# Fitting a nanobody to an archaeal DUF2203 protein

The surface our binder covers spans helices, strands and loops of a DUF2203 domain-containing protein from Archaea. It mixes leucine, isoleucine and tyrosine side chains with charged arginines and aspartates.

Target sequence: MTRVYFSVQEANDLIKKIKPQVDKLFELNEQLHLLDNTKIEFDDDSTKSFLLEVELNKNFHEKNVELYTLLGDLIEQGCIVRDLDKMEINFYSKHDKKEILLCWKPSEEQILYWHYLGEDPEKKKSVKQLREEKIDALKKLV

Starting nanobody: QVQLVESGGGLVQAGGSLRLSCAASGSIFRYFITGWYRQAPGKQRELVAAIDPFGFIYYADSVKGRFTLSRDNAKNTVYLQMNSLKPEDTAVYYCNVRKGGEYWGQGTQVTVSS

Here is the predicted structure of the unmutated complex.
């Protein structure tokens, strides 16, 4: 499979398109955590208790199917879900002929951060730095 | 919940080879970044190799050309083929999946004698 690289602008255009899908993905993840952390214990093994358990299991599996369907769709569009709980999304890009990851959270209107591939995500850098370096390079040509 | 089980570690002489395996309890490797880390005594855990959902693979410079990461989505397993092993490769090797929080295996010991 050929690796797809996004410019900051291409990624900014894409996140506007996919934001509803991303919001739904993280909503499903929260709902699945609630279902997984919720246990209903009954004093008896009645038919009502069994049917409720079956219904909860059905709901859990339906939400999982929906979540992984959205994941597959987002991957086909070039998204990497780095962390479902922290709501972190990455896109491949390049800087100085090296591979970088553009970093986005749904709470942000645009791509704000990046880091080199293989680098600690906590050492992420501002995309403003990319623009400043390009301007400096152009100034040297004038 | 995701459970990861590593296997394939052991004692090997320098220049030898080992193949590590990491089996998952579910069909998750196709959707998330998966990789191998290692930790030698007294050192920080370091990324060795990772594969993303697109099938693109990253290798640390120290292992590039010697280690090969692969993924079998049908078997829910990732592999690390380690060739031309050196004493400095001695470490506990951990499988990792980045889903919601990081999921780690218990680790498998690799010891390379000179």
């Amino acid at each position: 499979m050929t690796r797809v690289y996004f410019s900051v602008q291409e990624a900014n255009d894409l996140i506007k398109k996919i934001k509803p899908q991303v919001d739904k993905l993280f909503e499903l993840n929260e709902q699945l955590h609630l279902l997984d952390n919720t246990k209903i214990e009954f004093d008896d093994d009645s038919t009502k208790s069994f049917l409720l358990e079956v219904e909860l299991n059905k709901n859990f599996h339906e939400k999982n199917v929906e979540l992984y369907t959205l994941l597959g769709d987002l991957i086909e569009q070039g998204c990497i879900v780095r962390d479902l709980d922290k709501m972190e999304i990455n896109f491949y890009s390049k800087h100085d002929k090296k591979e970088i990851l553009l970093c986005w959270k749904p709470s942000e209107e645009q791509i704000l951060y990046w880091h080199y591939l293989g680098e600690d995500p906590e050492k992420k850098k501002s995309v403003k730095q990319l623009r400043e370096e390009k301007i400096d390079a152009l100034k040297k040509l004038v | 919940q995701v459970q990861l089980v590593e296997s394939g570690g052991g004692l090997v002489q320098a220049g030898g080879s080992l193949r590590l395996s990491c089996a998952a309890s579910g069909s998750i490797f196709r959707y998330f970044i998966t990789g191998w880390y290692r930790q030698a005594p007294g050192k920080q855990r370091e990324l060795v190799a990772a594969i993303d959902p697109f099938g693109f693979i990253y290798y640390a410079d120290s292992v590039k050309g010697r280690f090969t990461l692969s993924r079998d989505n049908a078997k829910n397993t990732v592999y690390l083929q380690m060739n031309s092993l050196k004493p400095e490769d001695t470490a506990v090797y951990y499988c990792n999946v980045r889903k919601g929080g990081e999921y780690w295996g218990q680790g498998t010991q690799v010891t390379v004698s000179s």

Every structure and effect described here comes from computational prediction, not measurement. Numbering runs sequentially along each chain rather than by an antibody scheme, and CDR1, CDR2 and CDR3 are the nanobody's binding loops.

## 1. F56E+G100M

Problem: In CDR2, binder Phe56 rests against target Arg3 and Tyr92. In CDR3, Gly100 grazes target Asp83, Leu84 and Asp85. Could F56E+G100M loosen the starting design's grip?

Solution: Yes, the predicted grip loosens greatly, and no reliable pose emerges. The contacts do not explain which mutation is responsible. We keep the starting design.

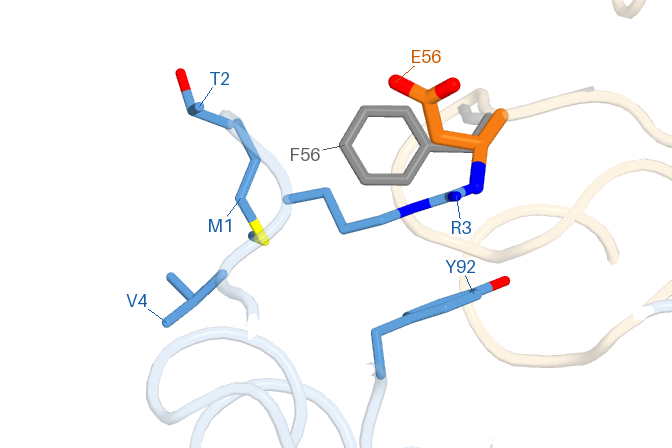
F56E is shown near target Arg3 and Tyr92, with the old side chain gray, the new one orange and target residues blue. Here and below, any dashes link polar atoms that lie close in one sampled model; some don't hold up in repeat predictions, and the text doesn't count them.

## 2. F54Y+Y58N

Problem: In CDR2, binder Phe54 lies against target Met1, Ile75, Gly78, Ile80 and Tyr92, while binder Tyr58 meets target Gly118. Should we prioritize F54Y+Y58N?

Solution: Yes, predicted binding rises, and both mutations carry forward. Tyr54 keeps most of the packing and hydrogen-bonds to the target's Ile75 backbone. Asn58 only brushes Gly118, and binder Gln1 gains a hydrogen bond to target Asp36. Adding a hydroxyl while keeping the ring plausibly helps, though neither mutation is tested alone.

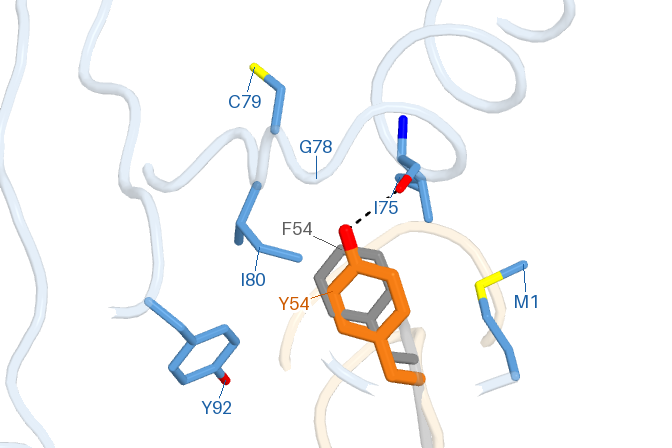
F54Y is shown among target Met1, Ile75, Ile80 and Tyr92.

## 3. G100K+G101H

Problem: Binder Gly100 and Gly101 skim target Asp83 and Asp85, with Gly100 also near target Leu84. True or false: G100K+G101H binds less well than the best design so far.

Solution: True, it is predicted to bind less well. Yet Lys100 meets target His33 and Asp85, and His101 hydrogen-bonds to Asp85. These added contacts do not explain the decline.

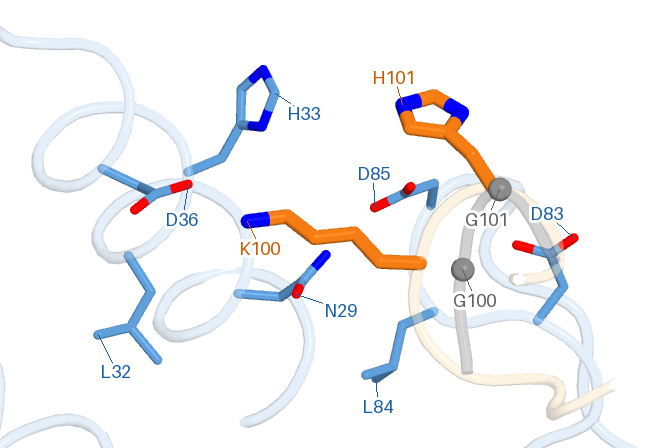
G100K+G101H is shown beside target His33, Asp83, Leu84 and Asp85.

## 4. Y31Q+R98Q

Problem: Binder Tyr31, in CDR1, covers the target's helical Tyr68, Leu71 and Ile75. Binder Arg98, in CDR3, sits near the similarly charged target Arg82. Would Y31Q+R98Q improve on the best design so far?

Solution: No, the prediction is a large step backward, with no dependable placement. Losing an aromatic ring on a greasy patch may outweigh any relief of repulsion, but the two effects cannot be separated.

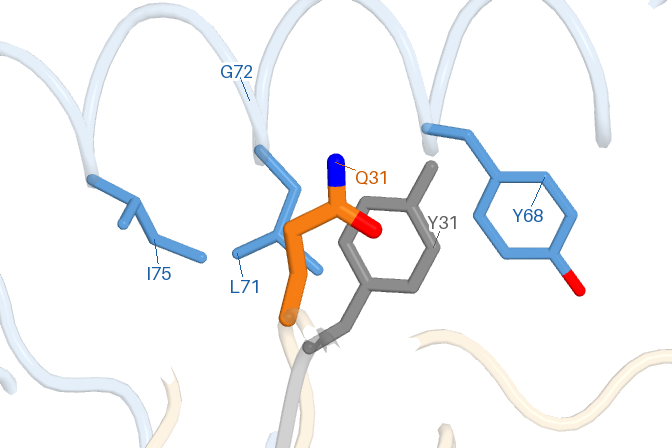
Y31Q is shown facing target Tyr68, Leu71 and Ile75.

## 5. F56G

Problem: Binder Phe56 now leans on target Arg3. Could F56G, which removes the side chain, cost some grip?

Solution: No, the modelled grip tightens, and F56G carries forward. Gly56 hardly reaches Arg3, but binder Asn58 now hydrogen-bonds to it, and binder Tyr54 gains contact with target Thr2. Removing the side chain may let its neighbours settle closer.

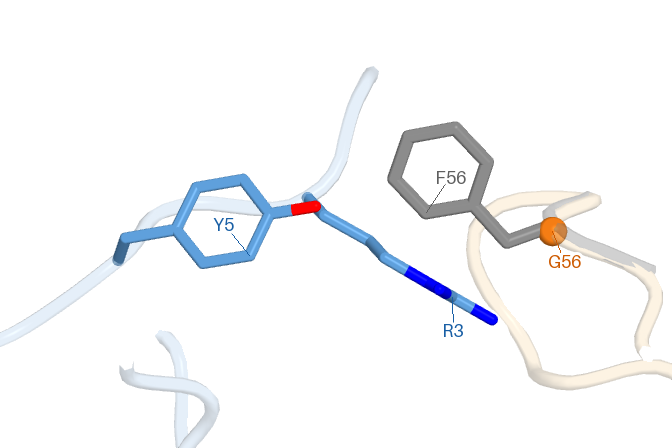
F56G is shown with target Arg3 and Tyr5.

## 6. Y54E

Problem: Binder Tyr54 touches target Met1, Thr2, Arg3, Ile75, Ile80 and Tyr92, and hydrogen-bonds to the Ile75 backbone. Does Y54E deserve priority?

Solution: No, predicted binding falls sharply, leaving no trustworthy pose. This single mutation shows that the position matters. Glutamate probably cannot replace the ring's packing, and burying its charge beside isoleucines would be costly.

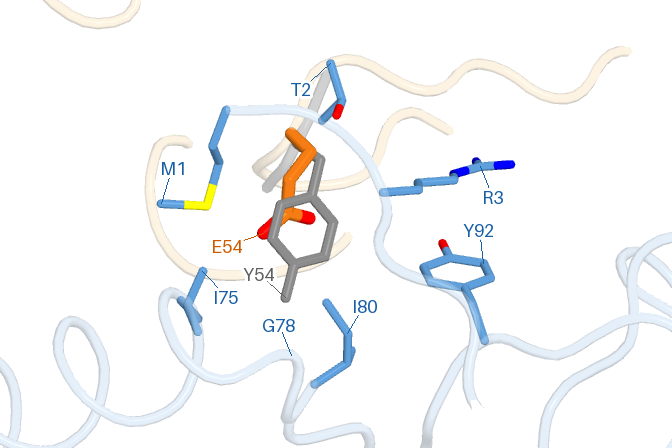
Y54E is overlaid on the earlier pose near target Ile75, Ile80 and Tyr92.

## 7. I28T+D52Y

Problem: Binder Ile28, in CDR1, grazes target Tyr68. Binder Asp52, in CDR2, forms a salt bridge with target Arg3 and a hydrogen bond with target Tyr92. True or false: I28T+D52Y weakens binding.

Solution: True, computed binding is far poorer, and the placement is uncertain. D52Y is the likelier cause, since bulky, neutral tyrosine cannot form the salt bridge, although I28T may contribute.

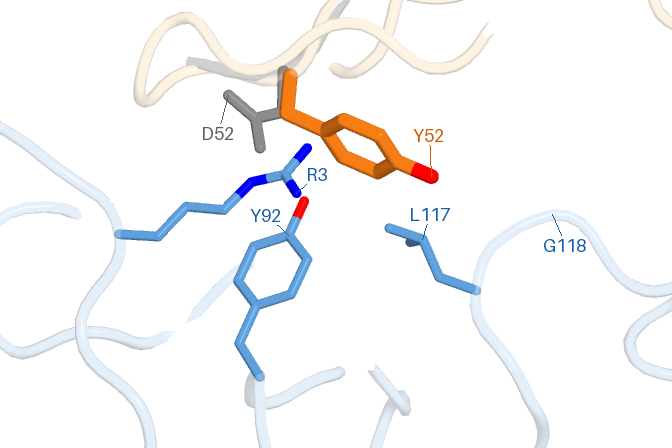
D52Y is overlaid on the earlier pose beside target Arg3 and Tyr92.

## 8. D52Y+Y54N

Problem: Binder Asp52 and Tyr54 both engage target Arg3 and Tyr92, and Tyr54 also reaches target Ile75 and Ile80. Is D52Y+Y54N an improvement?

Solution: No, it is a major predicted setback, without a convincing pose. A ring at position 52 apparently cannot make up for losing both the aspartate and the ring at 54.

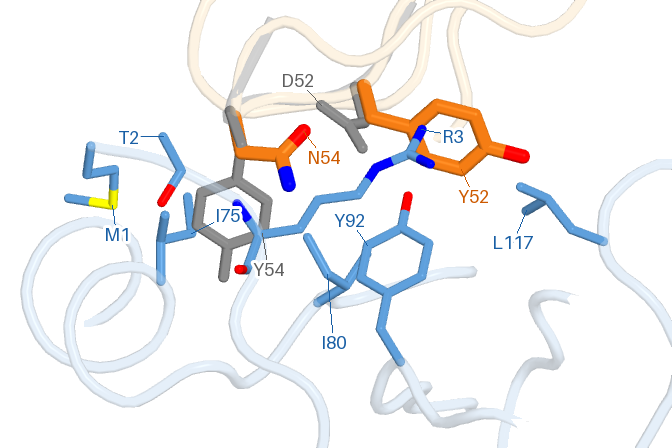
D52Y+Y54N is overlaid on the earlier pose among target Arg3, Ile75, Ile80 and Tyr92.

## 9. D52Y+Y54R

Problem: Consider again binder Asp52, paired with target Arg3, and binder Tyr54, bonded to the target's Ile75 backbone. Could D52Y+Y54R weaken the hold?

Solution: Yes, the predicted hold is far weaker, and no clear arrangement emerges. Removing a negative charge and adding a positive one near target Arg3 may turn attraction into repulsion.

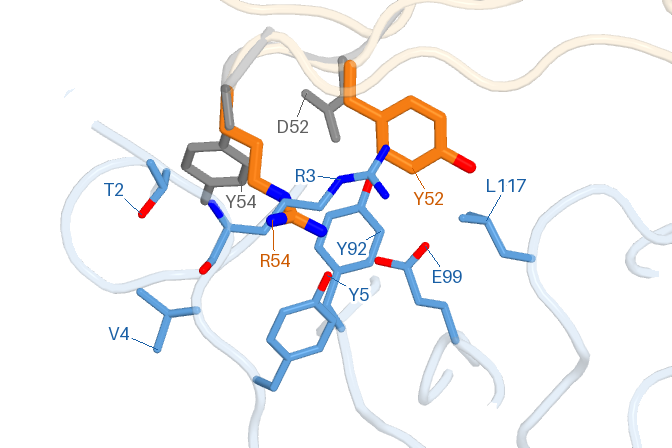
D52Y+Y54R is overlaid on the earlier pose near target Arg3, Tyr92 and Glu99.

## 10. Y31F+D52G

Problem: Binder Tyr31 lies on target Tyr68, Leu71 and Ile75, while binder Asp52 bonds to target Arg3 and Tyr92. Should Y31F+D52G move up our list?

Solution: No, expected binding drops steeply, with no reliable pose. Phenylalanine keeps the ring while glycine discards the whole side chain, so suspicion falls on D52G. A role for the Tyr31 hydroxyl remains possible.

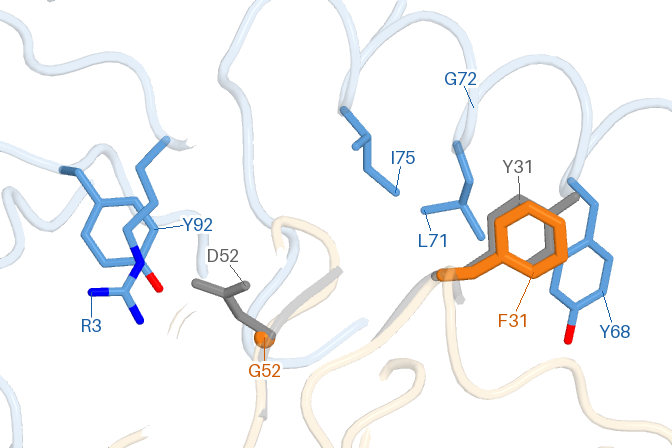
Y31F+D52G is overlaid on the earlier pose with target Arg3, Tyr68, Leu71 and Tyr92.

## 11. Y31S+Y54A

Problem: Binder Tyr31 and Tyr54 both press on target Ile75 and nearby nonpolar residues. True or false: Y31S+Y54A falls short of the best design so far.

Solution: True, by a wide predicted margin, and the binder cannot be placed with confidence. Serine and alanine are probably too small to cover this hydrophobic surface, though each one's share is unknown.

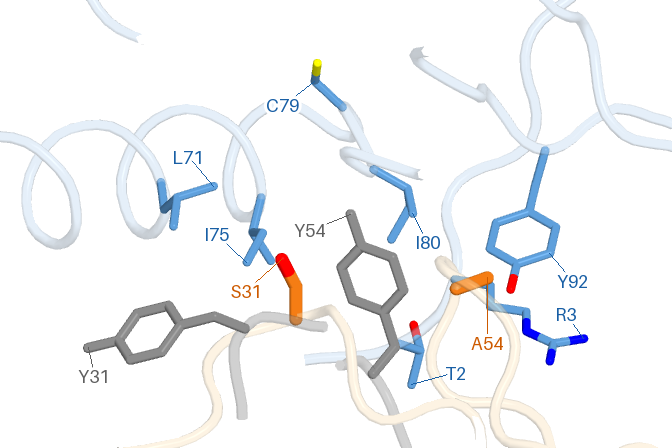
Y31S+Y54A is overlaid on the earlier pose beside target Leu71, Ile75, Ile80 and Tyr92.

## 12. Y54R+R98N

Problem: Binder Tyr54 sits between the target's first residues and its Ile75, Ile80 and Tyr92. Binder Arg98 touches target Arg82 despite their like charges. Would you expect Y54R+R98N to be an advance?

Solution: No, it is a predicted step backward. Arg54 touches target Met1 and hydrogen-bonds to the Thr2 and Ile75 backbone, while Asn98 bonds to the Arg82 backbone. However, most of the ring's packing disappears, as does the bond from binder Asn58 to target Arg3. The new polar contacts seem not to repay those losses.

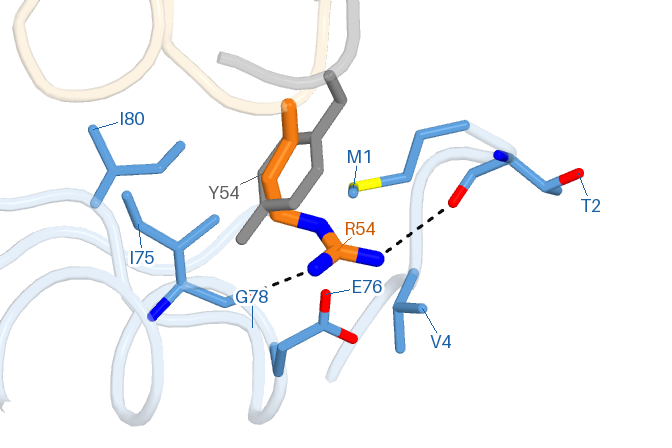
Y54R is shown among target Met1, Thr2, Ile75 and Ile80.

## 13. I33K+K99V

Problem: Binder Ile33, in CDR1, rests on target Ile80. Binder Lys99, in CDR3, touches target Leu84, and their backbones hydrogen-bond. Could I33K+K99V loosen the grip?

Solution: Yes, the computed grip loosens severely, leaving the pose unresolved. A lysine charge against nonpolar Ile80 is a plausible cause, but branched valine might also disturb the backbone pairing.

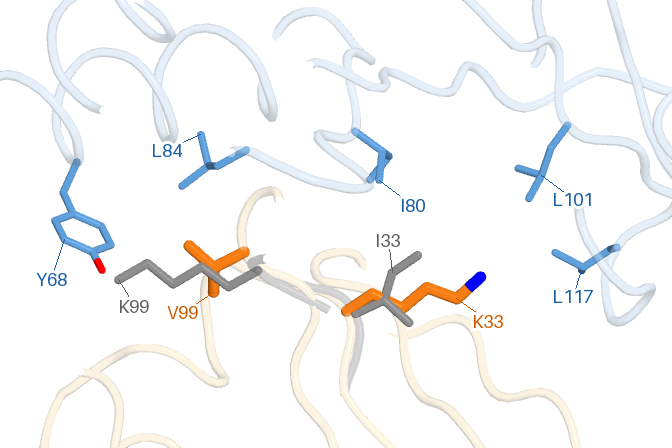
I33K+K99V is overlaid on the earlier pose near target Tyr68, Ile80 and Leu84.

## 14. N58L+E102K

Problem: Binder Asn58 hydrogen-bonds to target Arg3 and touches target Leu117. Binder Glu102, in CDR3, has no lasting target contact. Is N58L+E102K worth prioritizing?

Solution: No, predicted binding falls. Leu58 still meets Leu117 but lacks the bond to Arg3, and Lys102 finds no steady partner. The lost bond may be responsible, although the charge reversal could act at a distance.

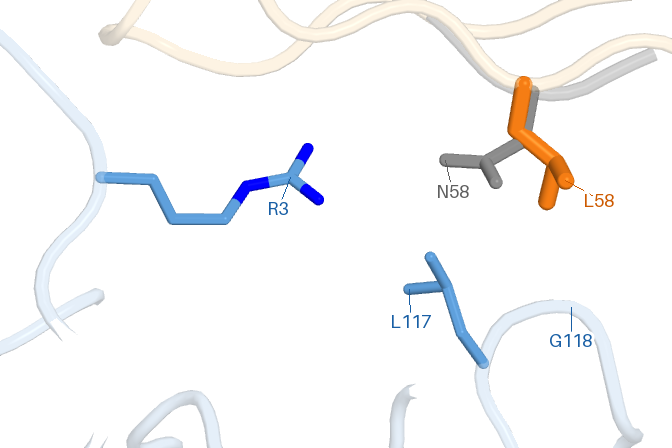
N58L is shown with target Arg3, Leu117 and Gly118.

## 15. K99F+G100R

Problem: Binder Lys99 lies against target Leu84 and pairs with its backbone, while binder Gly100 skims target Asp83 and Asp85. True or false: K99F+G100R binds less well than the best design so far.

Solution: False, it is predicted to bind better, and both mutations stay. Phe99 keeps the backbone bond, while Arg100 hydrogen-bonds to target Asn29 and lies along Leu84 and Asp85. Binder Ile33 gains contact with target Arg82, and binder Arg98 with target Asp83, though it also nears the target's positive Lys86. Binder Phe32 loses target Tyr68. Arginine's reach and hydrogen bonding may help, since the variant containing Lys100 fared worse, but neither mutation earns sole credit.

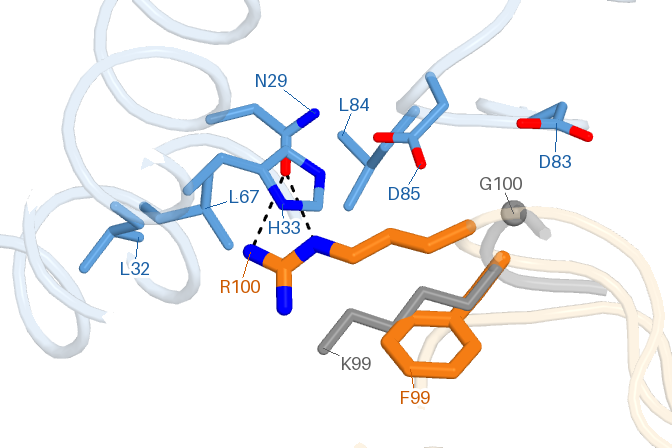
K99F+G100R is shown beside target Asn29, Asp83, Leu84 and Asp85.

## What this target wants

The best design overall carries F54Y+F56G+Y58N+K99F+G100R and is predicted to bind far better than the start, with a confidently modelled interface.

Final sequence: QVQLVESGGGLVQAGGSLRLSCAASGSIFRYFITGWYRQAPGKQRELVAAIDPYGGINYADSVKGRFTLSRDNAKNTVYLQMNSLKPEDTAVYYCNVRFRGEYWGQGTQVTVSS

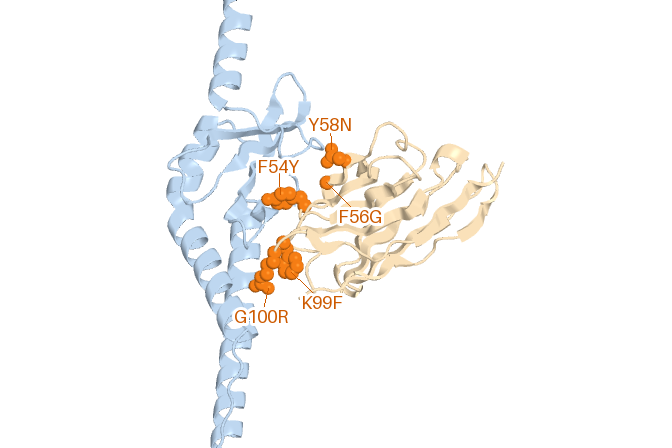
The final complex is shown with the target pale blue, the binder pale orange and side chains that differ from the start as orange spheres.

The predictions favor hydrophobic cover for target Leu71, Ile75, Ile80 and Leu84, supplied by binder Tyr31, Phe32, Ile33, Pro53 and Tyr54. The evidence is clearest at position 54, where tyrosine offers both a ring and a hydrogen bond.

Around target Arg3, they favor binder Asp52 for a salt bridge, Asn58 for hydrogen bonding and Gly56, apparently for room. In CDR3, they favor Phe99 together with Arg100, with the backbone still paired to target Leu84 and binder Arg98 forming a salt bridge to target Asp83.

They argue against replacing binder Asp52, removing the rings at 31 and 54, or putting charge at 33 or 54. Most of these warnings rest on paired mutations, so they are firmer for the combinations than for any one residue.